User: This minibinder is designed against a cGMP-specific phosphodiesterase 9A-like protein from rays (Batoidea). How does it sit?

Target: MLSCIEYMFHSLGLVNQFNINGITLKRWLLSVQENYRENPFHNFRHSFCVTQTMHGMIQLCELQARLKPIDILILMTSAVCHDLDHPGLNNT

Starting binder: SLEEYKSALNVVRGIKENPEKVVKNFEKFMRKVSADFDLSKEQLDRLIELYKDGLKNFDKELLDEMEKKVKEKMKKEEKQ

This is the structural model for those sequences.
Amino acid sequence: MLSCIEYMFHSLGLVNQFNINGITLKRWLLSVQENYRENPFHNFRHSFCVTQTMHGMIQLCELQARLKPIDILILMTSAVCHDLDHPGLNNT
Amino acid sequence: SLEEYKSALNVVRGIKENPEKVVKNFEKFMRKVSADFDLSKEQLDRLIELYKDGLKNFDKELLDEMEKKVKEKMKKEEKQ
Repeated sequence: MLSCIEYMFHSLGLVNQFNINGITLKRWLLSVQENYRENPFHNFRHSFCVTQTMHGMIQLCELQARLKPIDILILMTSAVCHDLDHPGLNNT
Repeated sequence: SLEEYKSALNVVRGIKENPEKVVKNFEKFMRKVSADFDLSKEQLDRLIELYKDGLKNFDKELLDEMEKKVKEKMKKEEKQ
């Protein structure tokens, strides 16, 4: 899962345009995973699926060429983090 | 899946409707976990400012276009 998100950030040009250190990106994704409540692995898996969907939506609409790089970063980081504060994803 | 499309569309809707809340949540989380990765305080402050400026100037018409195309794709996949 983490490697797929890293690849998506690379394929959208975010790593190069923001000079993102690959180790820093990996550590950030691990921190995100650990901060998902109750079942961090399962809840992060859902966030990964939403992130993958966001990546596909950006490609479908060709937004990489139409939005500024920061706007693409915002879309992707918002998808990765979208459910960090949601208490209802704990199988209840 | 349709649920994942709906969740991704909700992210887009949050960016359109409440960009300041998006920035606040991002900043709060990033400062909470900043010790876990290699960003200095100055690098993080710069990133948060870029995030604020990007959200303020986000092209909402392009987001509307994205939502429309995605909803059309969702309908086509339901027929298949």

Expert: Its first helix lies along the target's Val50, Thr53, Met54 and Met57. The second sets binder Phe29 against target Val32, Asn35, Cys81 and Leu84. The third meets target Ile74 and Thr77, and the fourth covers target Met57, Leu63 and Leu67. All structures and outcomes here are computed, and no binder has been made or measured.

User: The first round mutates binder Leu62, which rests against target Arg66 and Leu67, to Ile. Does affinity improve?

Expert: No, predicted affinity is steady, so the starting design remains the incumbent. Ile keeps the same partners, suggesting either hydrophobic shape fits.

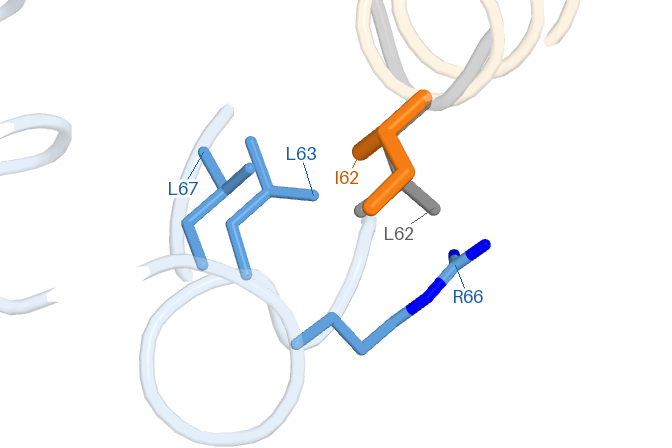
Leu62 to Ile near target Arg66 and Leu67, with the old side chain gray, the new one orange and target residues blue. Each close-up shows one of several predicted models, with close polar atoms joined by dashes; the text goes by what most predictions agree on, which may be fewer bonds.

User: What are Leu55 to Lys, Phe58 to Leu and Lys73 to Ala likely to do? Leu55 touches target Ile74, Phe58 covers Leu67, Asp71, Ile74 and Leu75, and Lys73 grazes Leu60.

Expert: Likely diminish binding. Lys55 and Leu58 only skim the target, so reduced cover around its Ile74 may contribute.

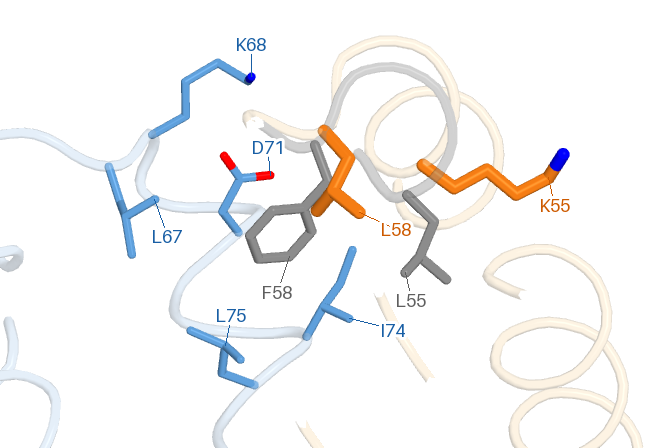
Phe58 to Leu and Leu55 to Lys near target Asp71 and Ile74.

User: Asp36 hydrogen-bonds to target Ser31. Does Asp36 to Asn bind more tightly or loosely than the incumbent?

Expert: Neither, by prediction. Asn keeps the bond, so the charge seems unnecessary.

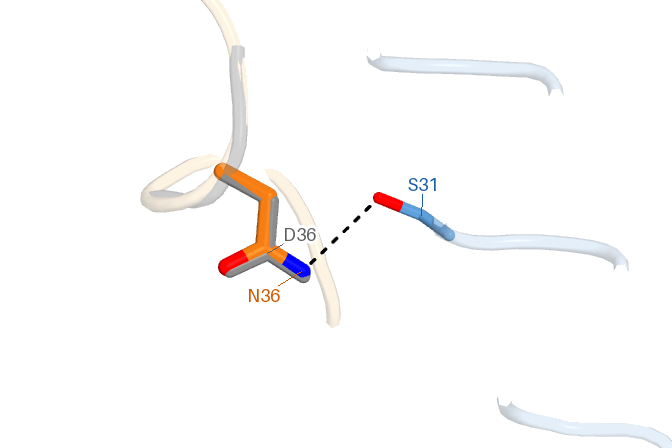
Asp36 to Asn beside target Ser31.

User: Do Tyr51 to Asp, Met66 to Phe and Lys73 to Leu improve affinity? Tyr51 touches target Ile74 and hydrogen-bonds to Thr77, Met66 meets Met57, Cys61 and Leu63, and Lys73 brushes Leu60.

Expert: No, predicted affinity drops sharply, and the binder cannot be placed reliably. A charge beside target Ile74 or crowding by Phe66 could be responsible.

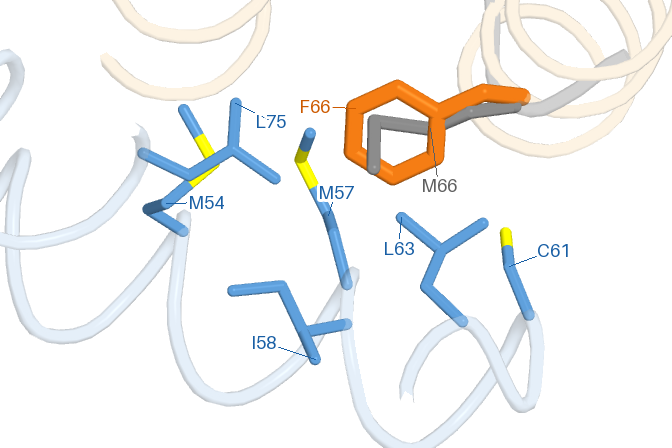
Met66 to Phe among target Met57, Cys61 and Leu63.

User: What should Phe29 to Lys, Lys69 to Glu and Val70 to Ile do? Phe29 fills the patch around target Val32 and Cys81, Lys69 touches Cys61 near Arg66, and Val70 meets Met57.

Expert: Likely weaken binding. Glu69 and Ile70 keep their nonpolar contacts, but Lys29 retains only target Leu84, making the missing ring a suspect.

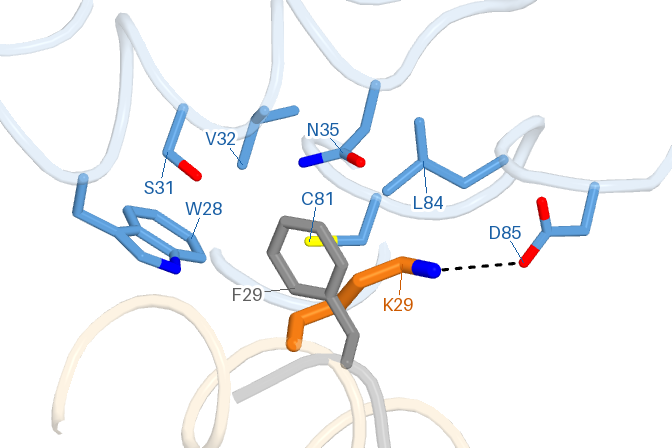
Phe29 to Lys near target Val32, Cys81 and Leu84.

User: Tighter or looser with Ala8 to Trp, Val11 to Ala and Val12 to Glu? Ala8 touches target Met57, both valines meet Met54, and Val11 also reaches Ser78 and His82.

Expert: Much looser, by prediction, with no dependable placement. Bulk, a cavity and a charge arrive together on a largely nonpolar face, and any could disrupt it.

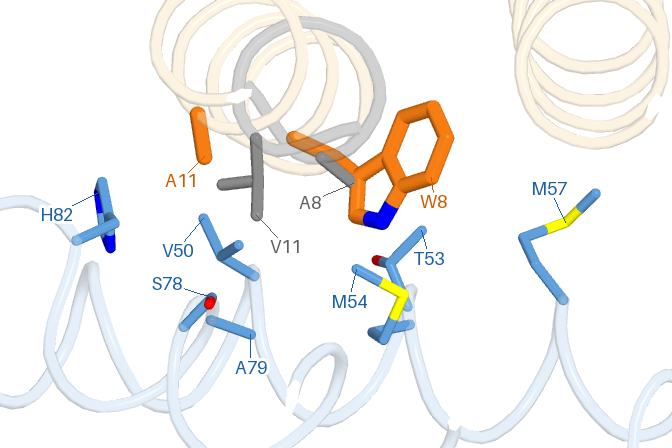
Ala8 to Trp and Val11 to Ala near target Met54 and Met57.

User: Does affinity rise with Phe29 to Tyr, Tyr51 to Leu and Phe58 to Trp? The old residues contact the target around Val32, Thr77 and Leu67, respectively.

Expert: No, computed affinity falls steeply. Tyr29 loses target Val32 and Asn35, Leu51 cannot bond to Thr77, and Trp58 bonds to Asp71 but leaves Leu67 and Ile74. The losses probably outweigh the new bond.

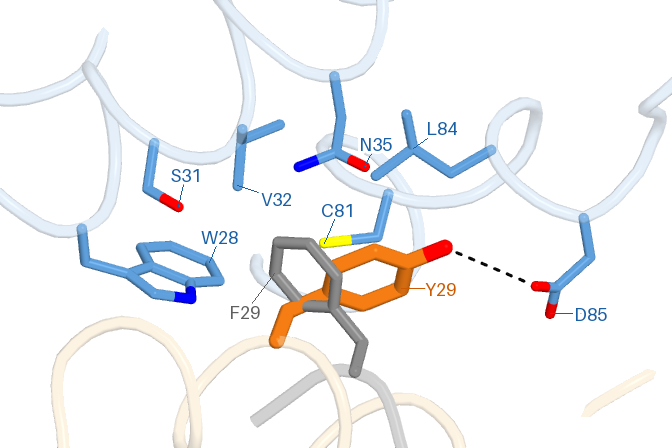
Phe29 to Tyr near target Val32, Asn35 and Cys81.

User: What about Asn25 to Lys, Lys32 to His and Gly54 to Val? Asn25 grazes target Asp85, Lys32 hydrogen-bonds to Asn35, and Gly54 skims Ile70, Asp71 and Ile74.

Expert: They likely diminish binding. Lys25 bonds to target His82's backbone, His32 keeps Asn35, and Val54 presses against the residues glycine skims. Yet several first-helix contacts vanish, perhaps because added bulk shifts the binder.

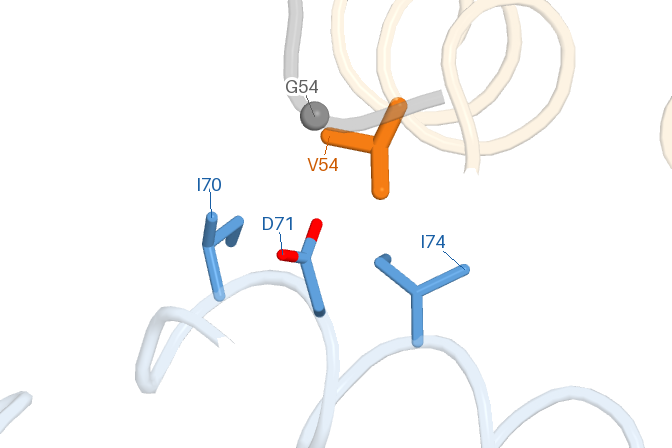
Gly54 to Val beside target Ile70, Asp71 and Ile74.

User: Glu65 forms a salt bridge with target Arg66. Is Glu65 to Asp tighter or looser?

Expert: It is expected to bind about as well. The shorter acid still makes the bridge.

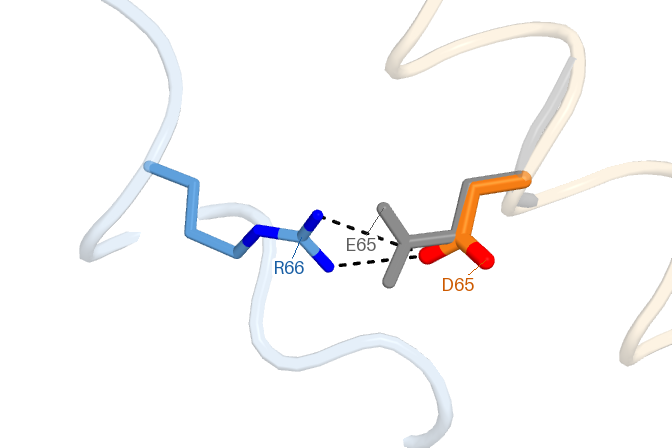
Glu65 to Asp beside target Arg66.

User: Does Lys69 to Arg improve affinity? The lysine touches target Cys61, close to the similarly charged Arg66.

Expert: No, modelled affinity holds steady. Arg keeps target Cys61 and bonds to Leu60's backbone, a bond that may gain little in competition with water.

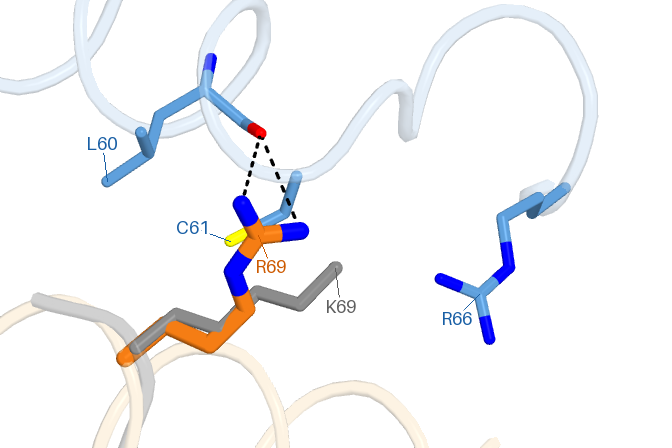
Lys69 to Arg near target Leu60, Cys61 and Arg66.

User: What are Val12 to Phe, Val22 to His and Phe58 to His likely to do? Val12 touches target Met54, Val22 brushes Ser78, and Phe58 spans Leu67, Asp71, Ile74 and Leu75.

Expert: Likely weaken binding greatly. Phe12 meets target Leu75, His22 bonds to Ser78, and His58 keeps only Ile74. Binder Tyr51 loses its bond to target Thr77, suggesting a disturbed fit.

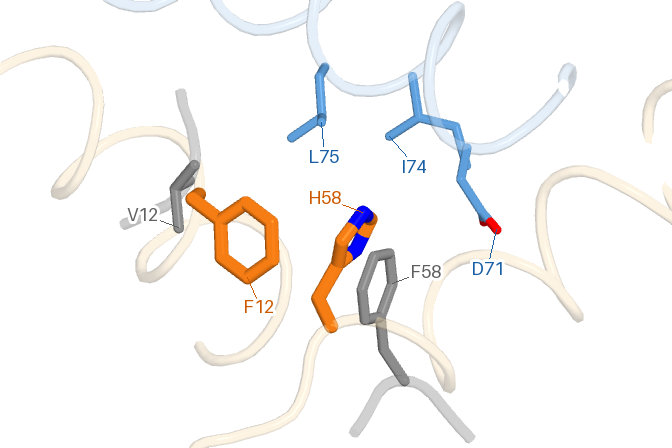
Phe58 to His and Val12 to Phe near target Ile74 and Leu75, with the old binder overlaid on the new pose.

User: Tighter or looser with Ala8 to Met, Leu62 to Glu and Glu65 to Val? Ala8 meets target Met57, Leu62 touches Arg66 and Leu67, and Glu65 pairs with Arg66.

Expert: Neither, in the prediction. Met8 spreads across target Thr53, Met54 and Met57, Glu62 keeps leucine's partners, and Val65 loses the bridge. Gains and losses may cancel.

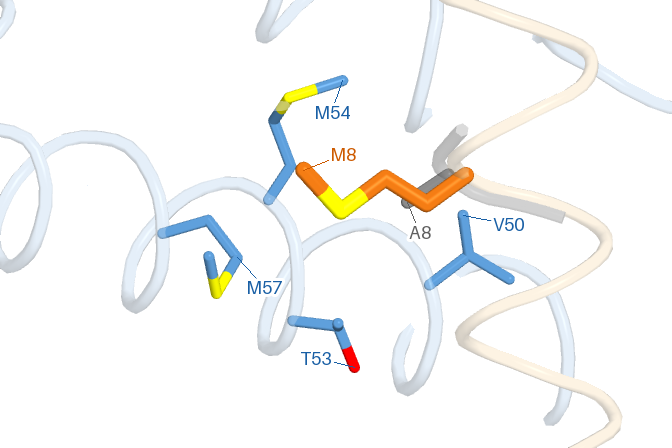
Ala8 to Met near target Thr53, Met54 and Met57.

User: Do Asp36 to Leu, Leu47 to Thr and Gly54 to Leu raise affinity? Asp36 bonds to target Ser31, Leu47 grazes Leu73, and Gly54 lies near Ile70, Asp71 and Ile74.

Expert: No, predicted affinity plunges. Leu36 trades target Ser31 for a bond from its own backbone to Arg27, Thr47 loses touch, and Leu54 meets Ile70 and Ile74. First-helix contacts slip again, hinting that binder position 54 has little room.

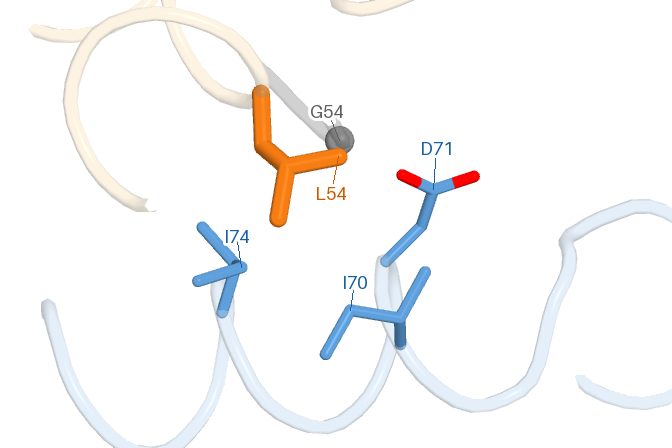
Gly54 to Leu beside target Ile70 and Ile74.

User: What should Ile15 to Gln, Met30 to Ile and Asp36 to Tyr do? Ile15 rests against target Ile74 and Leu75, Met30 against Trp28, and Asp36 bonds to Ser31.

Expert: Likely diminish binding severely, with no trustworthy arrangement emerging. Polar Gln may suit its greasy site poorly, though the other mutations could matter as much.

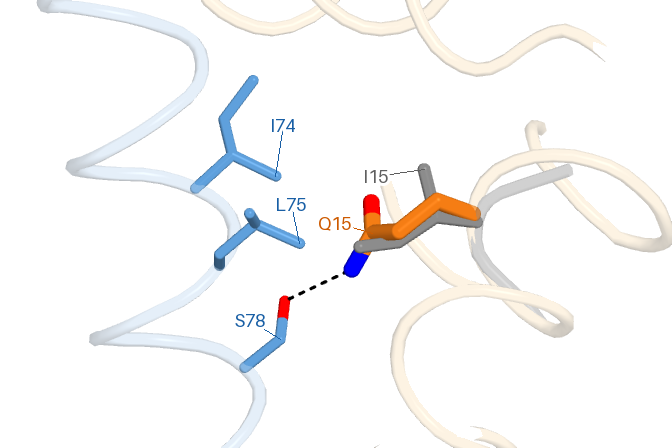
Ile15 to Gln near target Ile74 and Leu75.

User: Asp38 forms a salt bridge with target Arg27. Is Asp38 to Lys tighter or looser?

Expert: Predicted binding is about the same. Lys makes no lasting contact, so this loop's bridge appears dispensable.

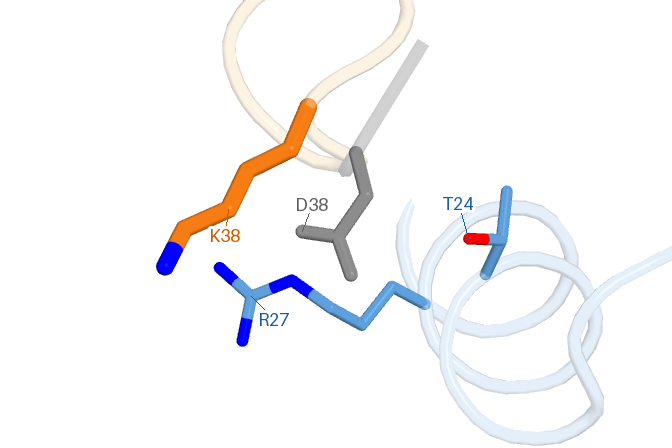
Asp38 to Lys near target Thr24 and Arg27.

User: Do Gly14 to Met, Lys24 to Arg and Leu55 to Ala improve affinity? Only Leu55 has a steady target partner, Ile74.

Expert: No, computed affinity is steady. Met14 and Arg24 stay unengaged and Ala55 just brushes target Ile74, so leucine's bulk seems optional.

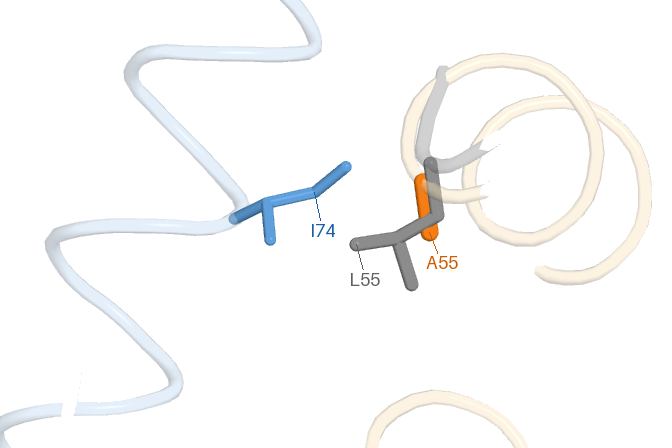
Leu55 to Ala beside target Ile74.

User: What is Met66 to Leu likely to do? The methionine sits among target Met57, Cys61 and Leu63.

Expert: Likely enhance binding, and this becomes the incumbent. Leu keeps target Met57 and Leu63 and exchanges Cys61 for Leu75. Its branched shape probably fits this hydrophobic hollow better, even though some first-helix contacts fade.

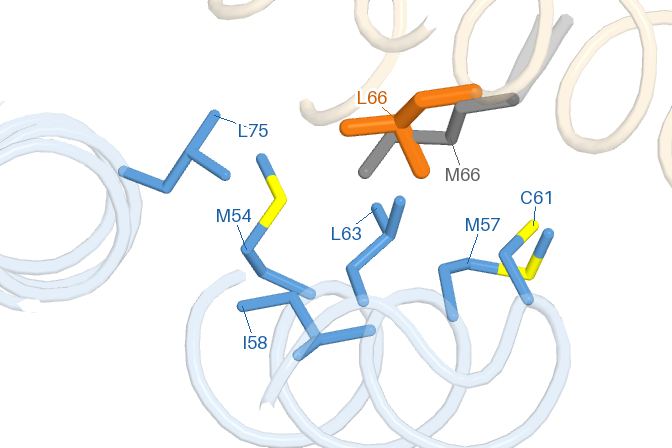
Met66 to Leu among target Met57, Leu63 and Leu75.

User: With Leu66 kept, are Glu3 to Ser, Ala8 to Val and Phe58 to Val tighter or looser? Glu3 grazes target His46, Ala8 now skims Val50, Thr53 and Met54, and Phe58 covers Leu67, Asp71 and Leu75.

Expert: Tighter than the incumbent, by prediction, so all are carried forward. Ser3 still grazes target His46, Val8 settles against Thr53 and Met54, and Val58 keeps only Asp71. Binder Tyr51 gains target Ile70 and Leu73. The helices may seat better, but no single mutation can be credited.

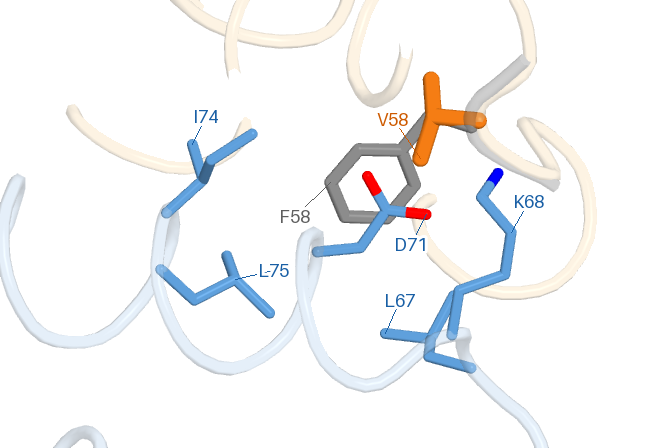
Phe58 to Val near target Leu67, Asp71 and Leu75.

User: Which design comes out best?

Expert: That last one, with Ser3, Val8, Val58 and Leu66. It is confidently placed and predicted to bind better than the start.

Final binder: SLSEYKSVLNVVRGIKENPEKVVKNFEKFMRKVSADFDLSKEQLDRLIELYKDGLKNVDKELLDELEKKVKEKMKKEEKQ

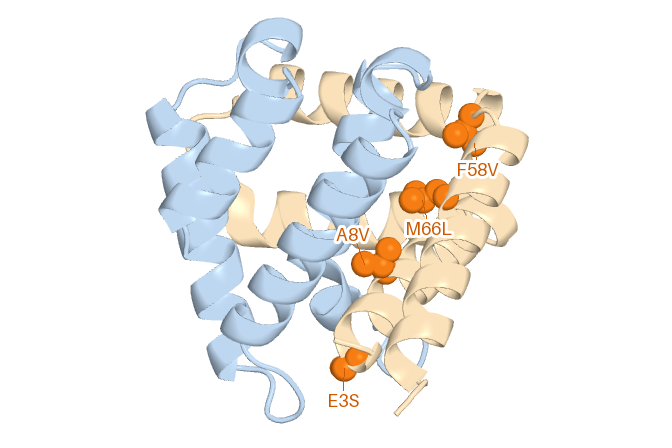
The final complex, with the target pale blue, the binder pale orange and changed side chains as orange spheres.

User: So what does this target want?

Expert: The predictions favor well-fitted hydrophobic side chains. The clearest case is binder Leu66 against target Met57, Leu63 and Leu75. Evidence from grouped mutations also supports Val8 and Val11 against target Met54, Ile15 against Ile74 and Leu75, Phe29 in the Val32 and Cys81 patch, and Tyr51 bonding to Thr77. Binder position 36 suits Asp or Asn facing target Ser31, while position 58 need not be aromatic, at least alongside the other final mutations.

The salt bridges from binder positions 38 and 65 appear to add little. The predictions lean against bulk at Gly54, large rings at positions 8, 12 and 66, and polar replacements for Ile15 or Phe29, though each of those warnings comes from mutations made in combination.